Side-chain swaps in a minibinder against FabZ

Target, 3-hydroxyacyl-[acyl-carrier-protein] dehydratase FabZ from Verrucomicrobiota: MSQHTGLFQALSSLPHGPSFRFVDELIELIPGTSATGRWTLKGTEAFLEGHFPGQPLLPGVIMIEALAQLGGVLAQSGRGDKPMKDMRLTAVRQFKILGTIPPGETLTIQARQDAVMPGLVQISGELTTQDGTRLATGSVVLSGEE

Starting binder, 74 residues: SDEAERARRVMRRMLEKLQAALKAGEDEIYLRRIVREAVEEVAEEDGDEDVNFDEYAIEADVFLRLLRALLSSQ

Backbone model:
Amino acid sequence: MSQHTGLFQALSSLPHGPSFRFVDELIELIPGTSATGRWTLKGTEAFLEGHFPGQPLLPGVIMIEALAQLGGVLAQSGRGDKPMKDMRLTAVRQFKILGTIPPGETLTIQARQDAVMPGLVQISGELTTQDGTRLATGSVVLSGEE
Amino acid sequence: SDEAERARRVMRRMLEKLQAALKAGEDEIYLRRIVREAVEEVAEEDGDEDVNFDEYAIEADVFLRLLRALLSSQ
């Protein structure tokens, strides 16, 4: 019943305002296990400037950040009222960029918590288009203070 | 300011290095390495012996903080 209230609070804990939030909607959250998010590329985003002139396309490094943001929400959701402090992205592992999207398209981010250690969590993920075409896959390592 | 311009050059260099590592198919990319290499290259270009690399290298998410600042300066 109150699952979505916790989701909104978790999204508000991200260390940036709306211009850096690359997850519009949290579709599903299984605390500490998996999460699914959605994001629509509008075309007005600042990171599209110069990438590429006349043909804006989503940069691969932004897809890494989107996975890291969803992964952060996922990781904290499994910690109850003892969140990891100063959580940040420290490594990228086996990340493959398989495609990209232009403005107006929506991508789905699927994240799974692979490993948890003191001060560290590995999140694996997959980013796909609305029709299921794979855009990226890989893992991110989020580190912080217990 | 001059500090802001150096920061932009470091961020661009970090972005280029991360993109290159991804294109090369590196299995594990530690962001601390990307930061260190970018800072050292910009410092060499500036002839600056006083660059505080430890400050850049200590913050594991500095790349993303700098990227956010660059992208939001519009």

The site combines a target strand (R88 to R93), the loop after it, and a largely hydrophobic surface including F20, F47, V61 and I64. The binder pairs a short strand with the target's and covers the neighboring surface with helices. All structures and outcomes here are computed, and none comes from an assay. Each mutant is compared with the parent, the best design up to that point.

1. With I29→F applied, predicted binding is reduced. In the parent, I29 lies in the binder's strand and forms a backbone hydrogen bond with target V92. The mutant cannot be placed reliably on the target. Phenylalanine has the same backbone groups, so its bulky ring is the likely problem.

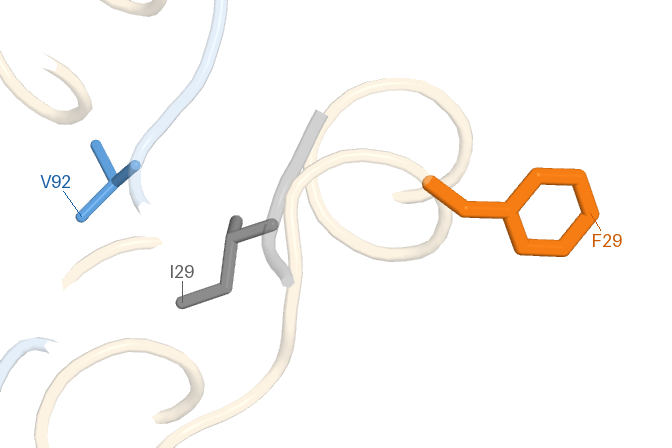
I29→F beside target V92, overlaid on the parent's pose, with the old side chain gray, the new one orange and the target blue. Here and below, any dashes link polar atoms that lie close in one sampled model; the text counts only contacts that most of the models share.

2. Incorporating E28→K/L64→M is expected to lower affinity. Strand residue E28 rests against target R93, and L64 in helix 3 against target E65. The mutant has no dependable pose. Lysine beside arginine suggests charge repulsion, though the methionine may contribute.

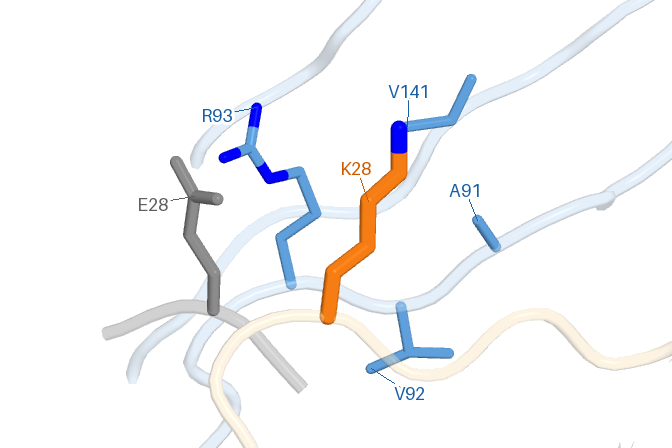
E28→K with target A91, V92, R93 and V141.

3. The computed verdict on L31→K/A69→W is detrimental. L31, in helix 2, contacts target L89 and T90 and hydrogen-bonds to the T90 backbone, while A69 in helix 3 makes no lasting contact. No convincing complex emerges. A charge against L89 could be costly, but the swaps cannot be separated.

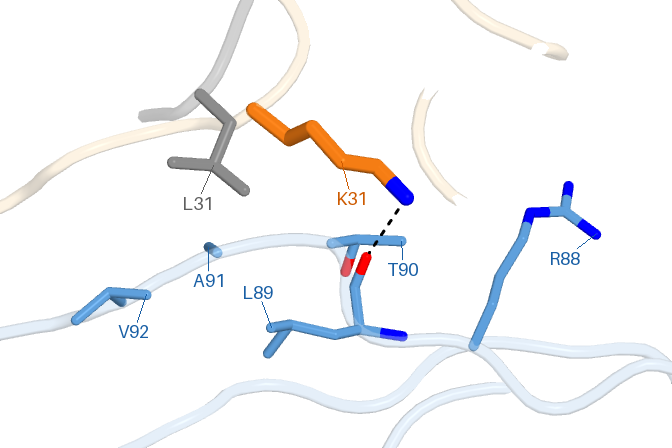
L31→K along the target strand from R88 to V92.

4. When you put L22→R into the binder, predicted affinity falls. L22, in helix 1, nestles against target I64 and F95, and the mutant's placement is uncertain. That nonpolar pair probably cannot compensate for burying arginine's charge.

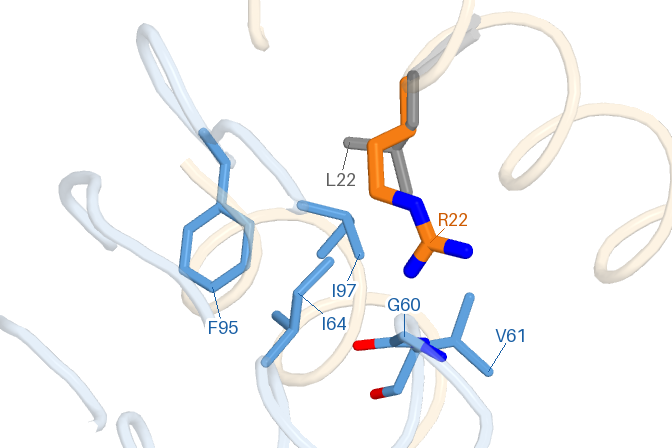
L22→R overlaid on the parent's pose, near target V61, I64 and F95.

5. If tested, L31→F/D61→H/L71→M should come out ahead of the parent. The pose shifts, and F31 keeps leucine's contacts while reaching target V92. Loop residue H61 still meets target R88 and adds hydrogen bonds to target D86 and the M87 backbone. M71, in helix 3, stays on target F20 and F47 and trades A46 for F22. Wider hydrophobic coverage and the new hydrogen bonds could both help. All three swaps carry forward.

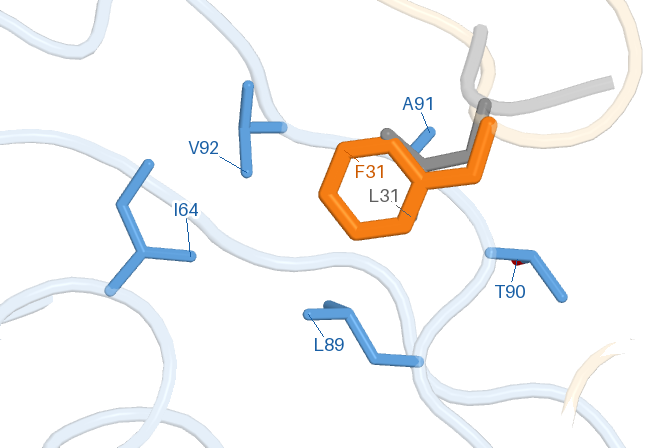
L31→F with target I64, L89, T90, A91 and V92.

6. With E55→M/M71→L applied, modelled binding is greatly reduced. Loop residue E55 has no persistent target contact, whereas M71 lies among target F20, F22 and F47. The mutant yields no trustworthy pose. Flexible methionine may fit those rings better, but the starting binder docked with L71, so losing the charge at 55 may matter too.

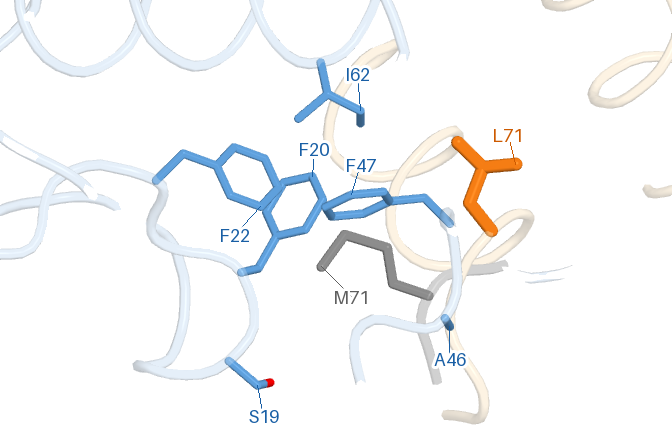
M71→L overlaid on the parent's pose, near target F20, F22 and F47.

7. Incorporating Y30→K is predicted to boost affinity. In the binder's strand, Y30 contacts target A91 and hydrogen-bonds to R93, while K30 only grazes T90 and A91. The pose shifts, and binder M71 leaves target F20. These lost contacts do not explain the gain. This mutant becomes the parent.

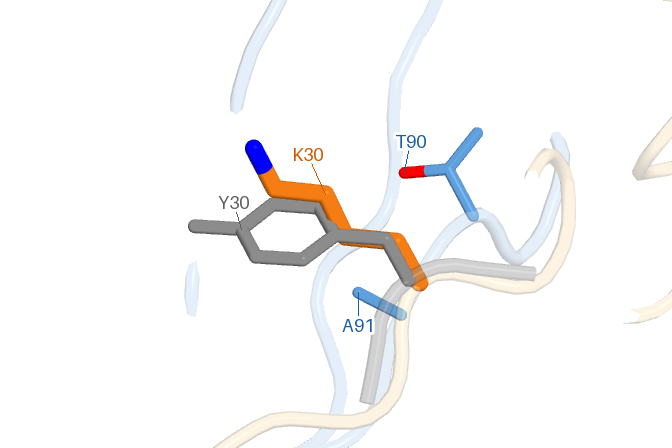
Y30→K by target T90 and A91, with the old binder laid onto the new pose.

8. The computed verdict on A60→G/R68→K is beneficial. Loop position 60 exchanges faint contact with target L89 and T90 for faint contact with R88. In helix 3, K68 keeps target F20 but lacks arginine's hydrogen bond to H16. As the pose shifts, binder F63 gains target I64 and L89, and binder L64 gains H16. A more flexible loop may let helix 3 settle better, though neither swap is isolated. Both are kept.

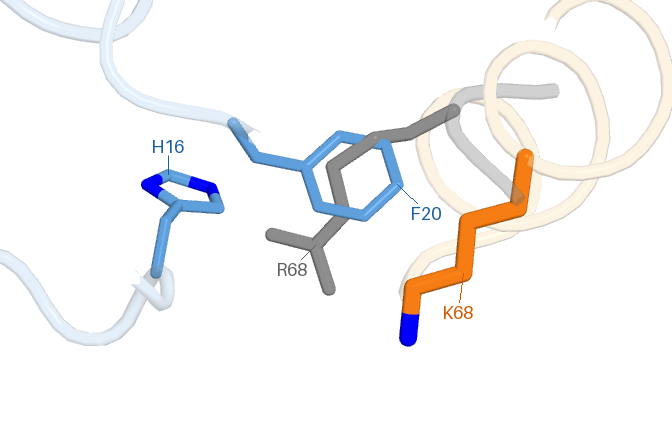
R68→K with target H16 and F20.

9. When you put K30→L/E59→W/L64→N into the binder, expected affinity falls sharply. L30 brushes target T90 and A91 as lysine did, and loop residue W59 loses glutamate's slight contact with target R88. N64 gives up leucine's contacts with target H16 and F20, only skimming E65. In the shifted pose, binder F63 loses target I64 and binder M71 loses F20. A small polar residue at 64 plausibly loosens helix 3, but the other swaps may share the cost.

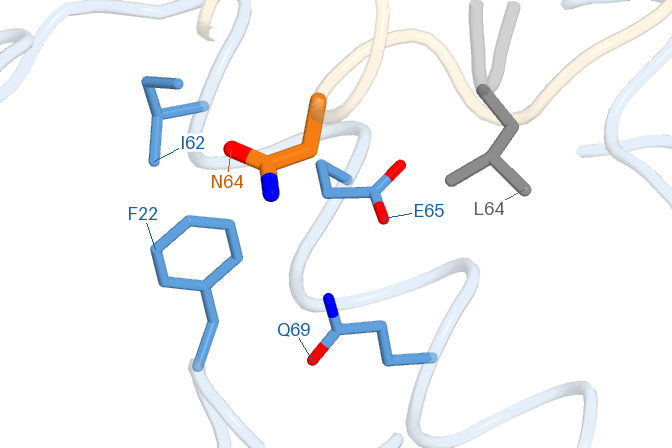
L64→N near target F22, I62, E65 and Q69, with the old binder laid onto the new pose.

10. If tested, L70→I should come out about level with the parent. L70, in helix 3, only brushes target V61, and I70 has no regular contact. There seems to be little to lose here in this pose. The parent keeps leucine.

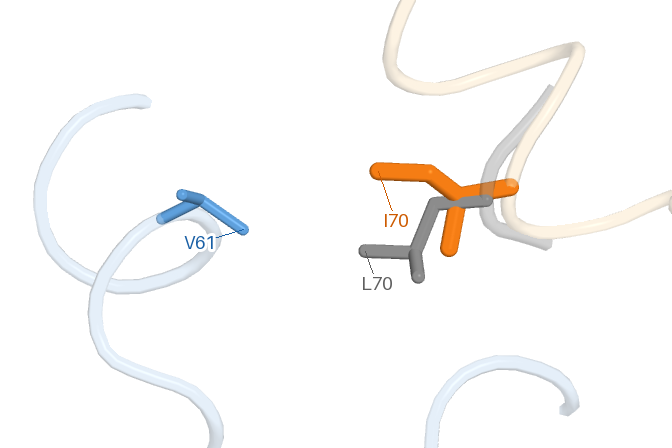
L70→I beside target V61.

11. With F31→R/L67→W/K68→Y applied, predicted binding is much weaker. In the parent, F31 covers target L89 and T90, L67 in helix 3 meets target V61, I62 and E65, and K68 leans on target F20. The mutant finds no reliable placement. A charge at 31 and crowding from the new rings are both plausible causes.

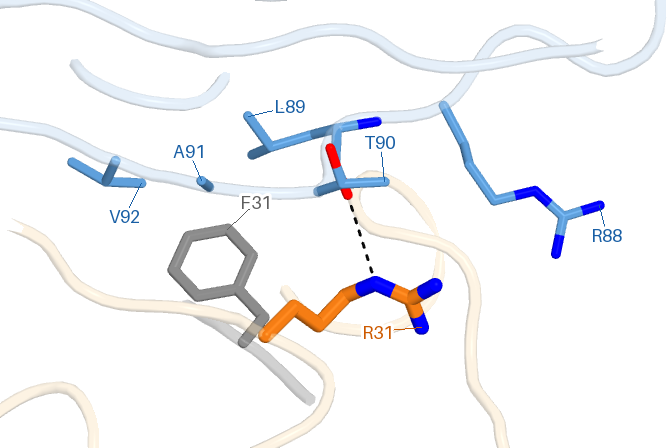
F31→R along target R88 to V92.

12. Incorporating H61→I/K68→T is expected to reduce affinity. I61 loses histidine's contact with target R88, and T68 meets target H16 instead of F20. The pose shifts, bringing binder R6 onto target L7 and binder A7 onto target A10 and L11. Meanwhile binder F63 leaves target V61 and I64, and binder L64 leaves H16. The new contacts apparently fail to repay these losses.

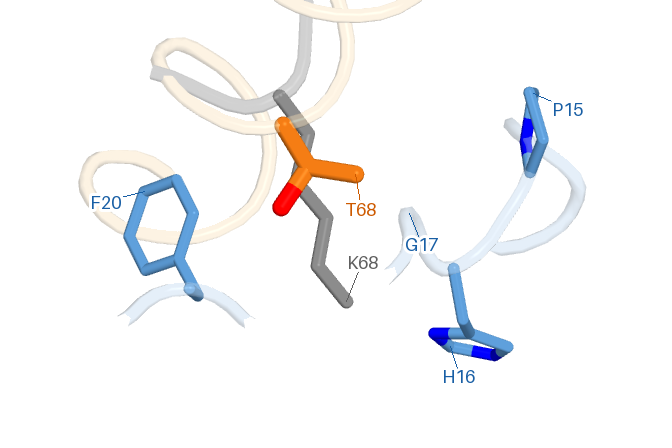
K68→T near target P15, H16 and F20, with the old binder laid onto the new pose.

13. The computed verdict on D27→P/V35→M is favorable. P27, in the loop before the binder's strand, retains the backbone hydrogen bond with target Q94. Position 35 in helix 2 has no stable target contact before or after. Binder L64 loses target F20 and binder L67 loses V61, so the contacts do not account for the improvement. Proline may stiffen the approach to the strand, or methionine may help the fold. Both swaps join the parent.

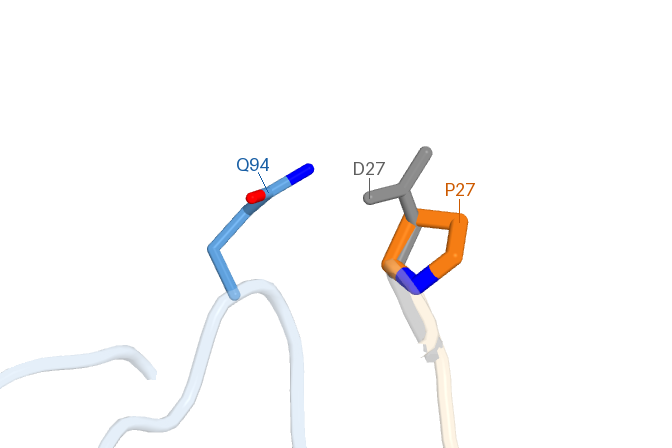
D27→P beside target Q94.

14. When you put F63→R/K68→R into the binder, predicted affinity drops steeply. F63, in helix 3, spans target V61, I64, E65 and L89, whereas R63 holds none of them. Position 68 moves from grazing target F20 to grazing M87. The shifted pose also breaks binder H61's hydrogen bond to target D86 and binder L70's contact with F47. Earlier parents accommodated R68, so replacing the hydrophobic ring with a charge is the likelier cause.

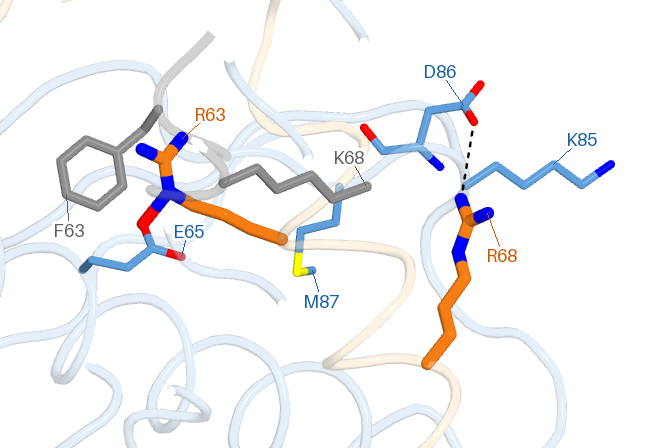
F63→R/K68→R near target E65, K85, D86 and M87, with the old binder laid onto the new pose.

15. If tested, I29→V should roughly match the parent. Valine preserves both the backbone hydrogen bond and the side-chain contact with target V92, although binder L18 loses target V61 and binder L22 loses F95. Like isoleucine, it is compact and β-branched, which suits a strand. I29 stays.

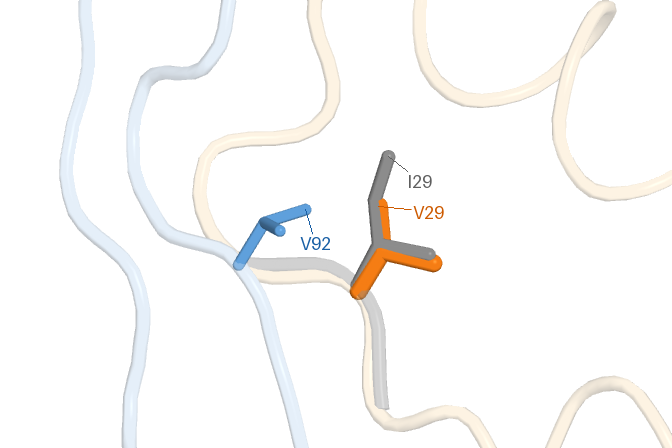
I29→V beside target V92.

16. With E28→Q applied, modelled binding is severely reduced. The parent's E28 lies against target R93 and forms a salt bridge with it, and the mutant has no credible pose. Glutamine is nearly the same size but neutral, which points to the negative charge and agrees with the lysine mutant in trial 2.

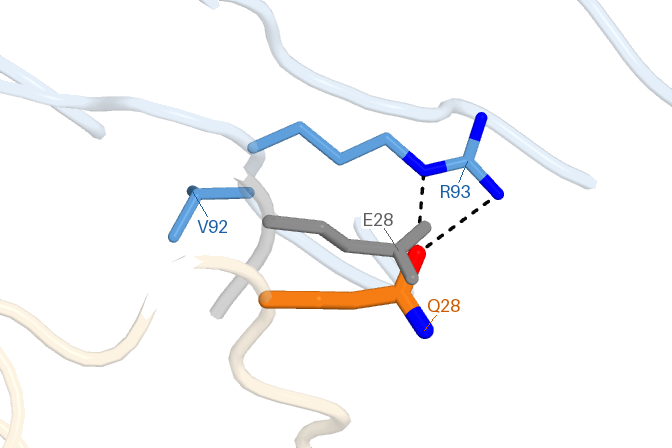
E28→Q with target V92 and R93.

17. Incorporating I29→V/F31→M is predicted to cut affinity heavily. In the parent, I29 pairs with target V92, and F31 spreads over L89 to V92 while hydrogen-bonding to the T90 backbone. The mutant cannot be docked with confidence. Since I29→V alone made little difference, the loss probably comes from removing the ring at 31, alone or together with the smaller valine.

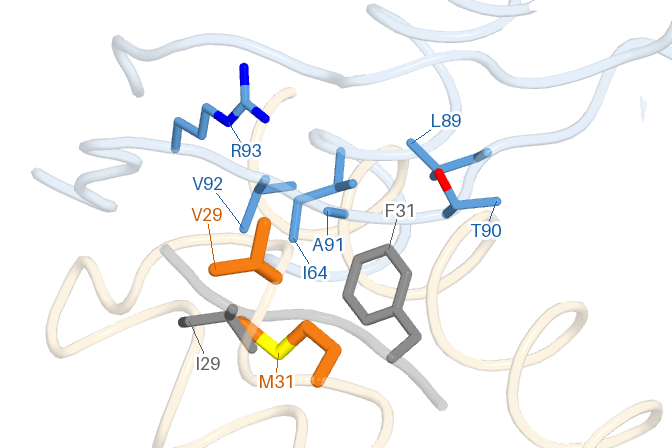
I29→V/F31→M overlaid on the parent's pose, near target I64 and L89 to R93.

The best design is the mutant from trial 13, carrying D27→P/Y30→K/L31→F/V35→M/A60→G/D61→H/R68→K/L71→M. It is predicted to bind far better than the starting binder, with a confidently modelled interface.

Final binder: SDEAERARRVMRRMLEKLQAALKAGEPEIKFRRIMREAVEEVAEEDGDEDVNFDEYAIEGHVFLRLLKALMSSQ

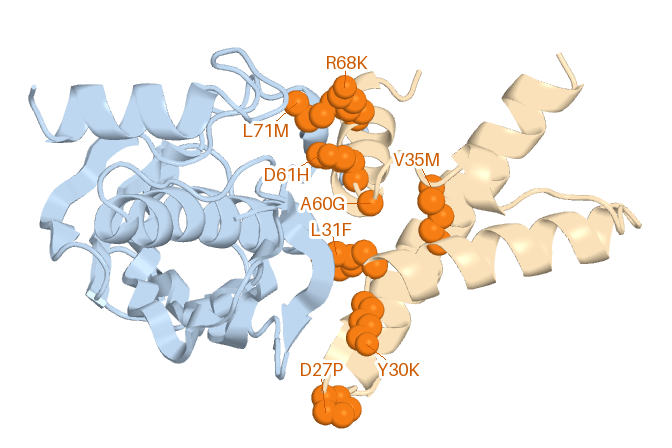
The final complex, with the target pale blue, the binder pale orange and side chains that differ from the start as orange spheres.

The predictions favor a binder whose positions 27, 29 and 31 make backbone hydrogen bonds with target Q94, V92 and T90. Along this edge they prefer glutamate at 28 to pair with target R93, isoleucine or valine at 29, and lysine over tyrosine at 30. Phenylalanine at 31 and histidine at 61, which meets target D86 and R88, also appear useful, though neither was introduced alone.

Beside the strand, the models favor hydrophobic coverage. Binder L15, L18, L22 and F63 cover target V61, I64, L89 and F95, while binder L64, L67, L70 and M71 cover target P15, F20, F47 and I62. The clearest things to avoid are arginine at 22, phenylalanine at 29 and loss of the charge at 28. Evidence from combined swaps also argues against positive charge at 31 or 63, methionine at 31 and asparagine at 64.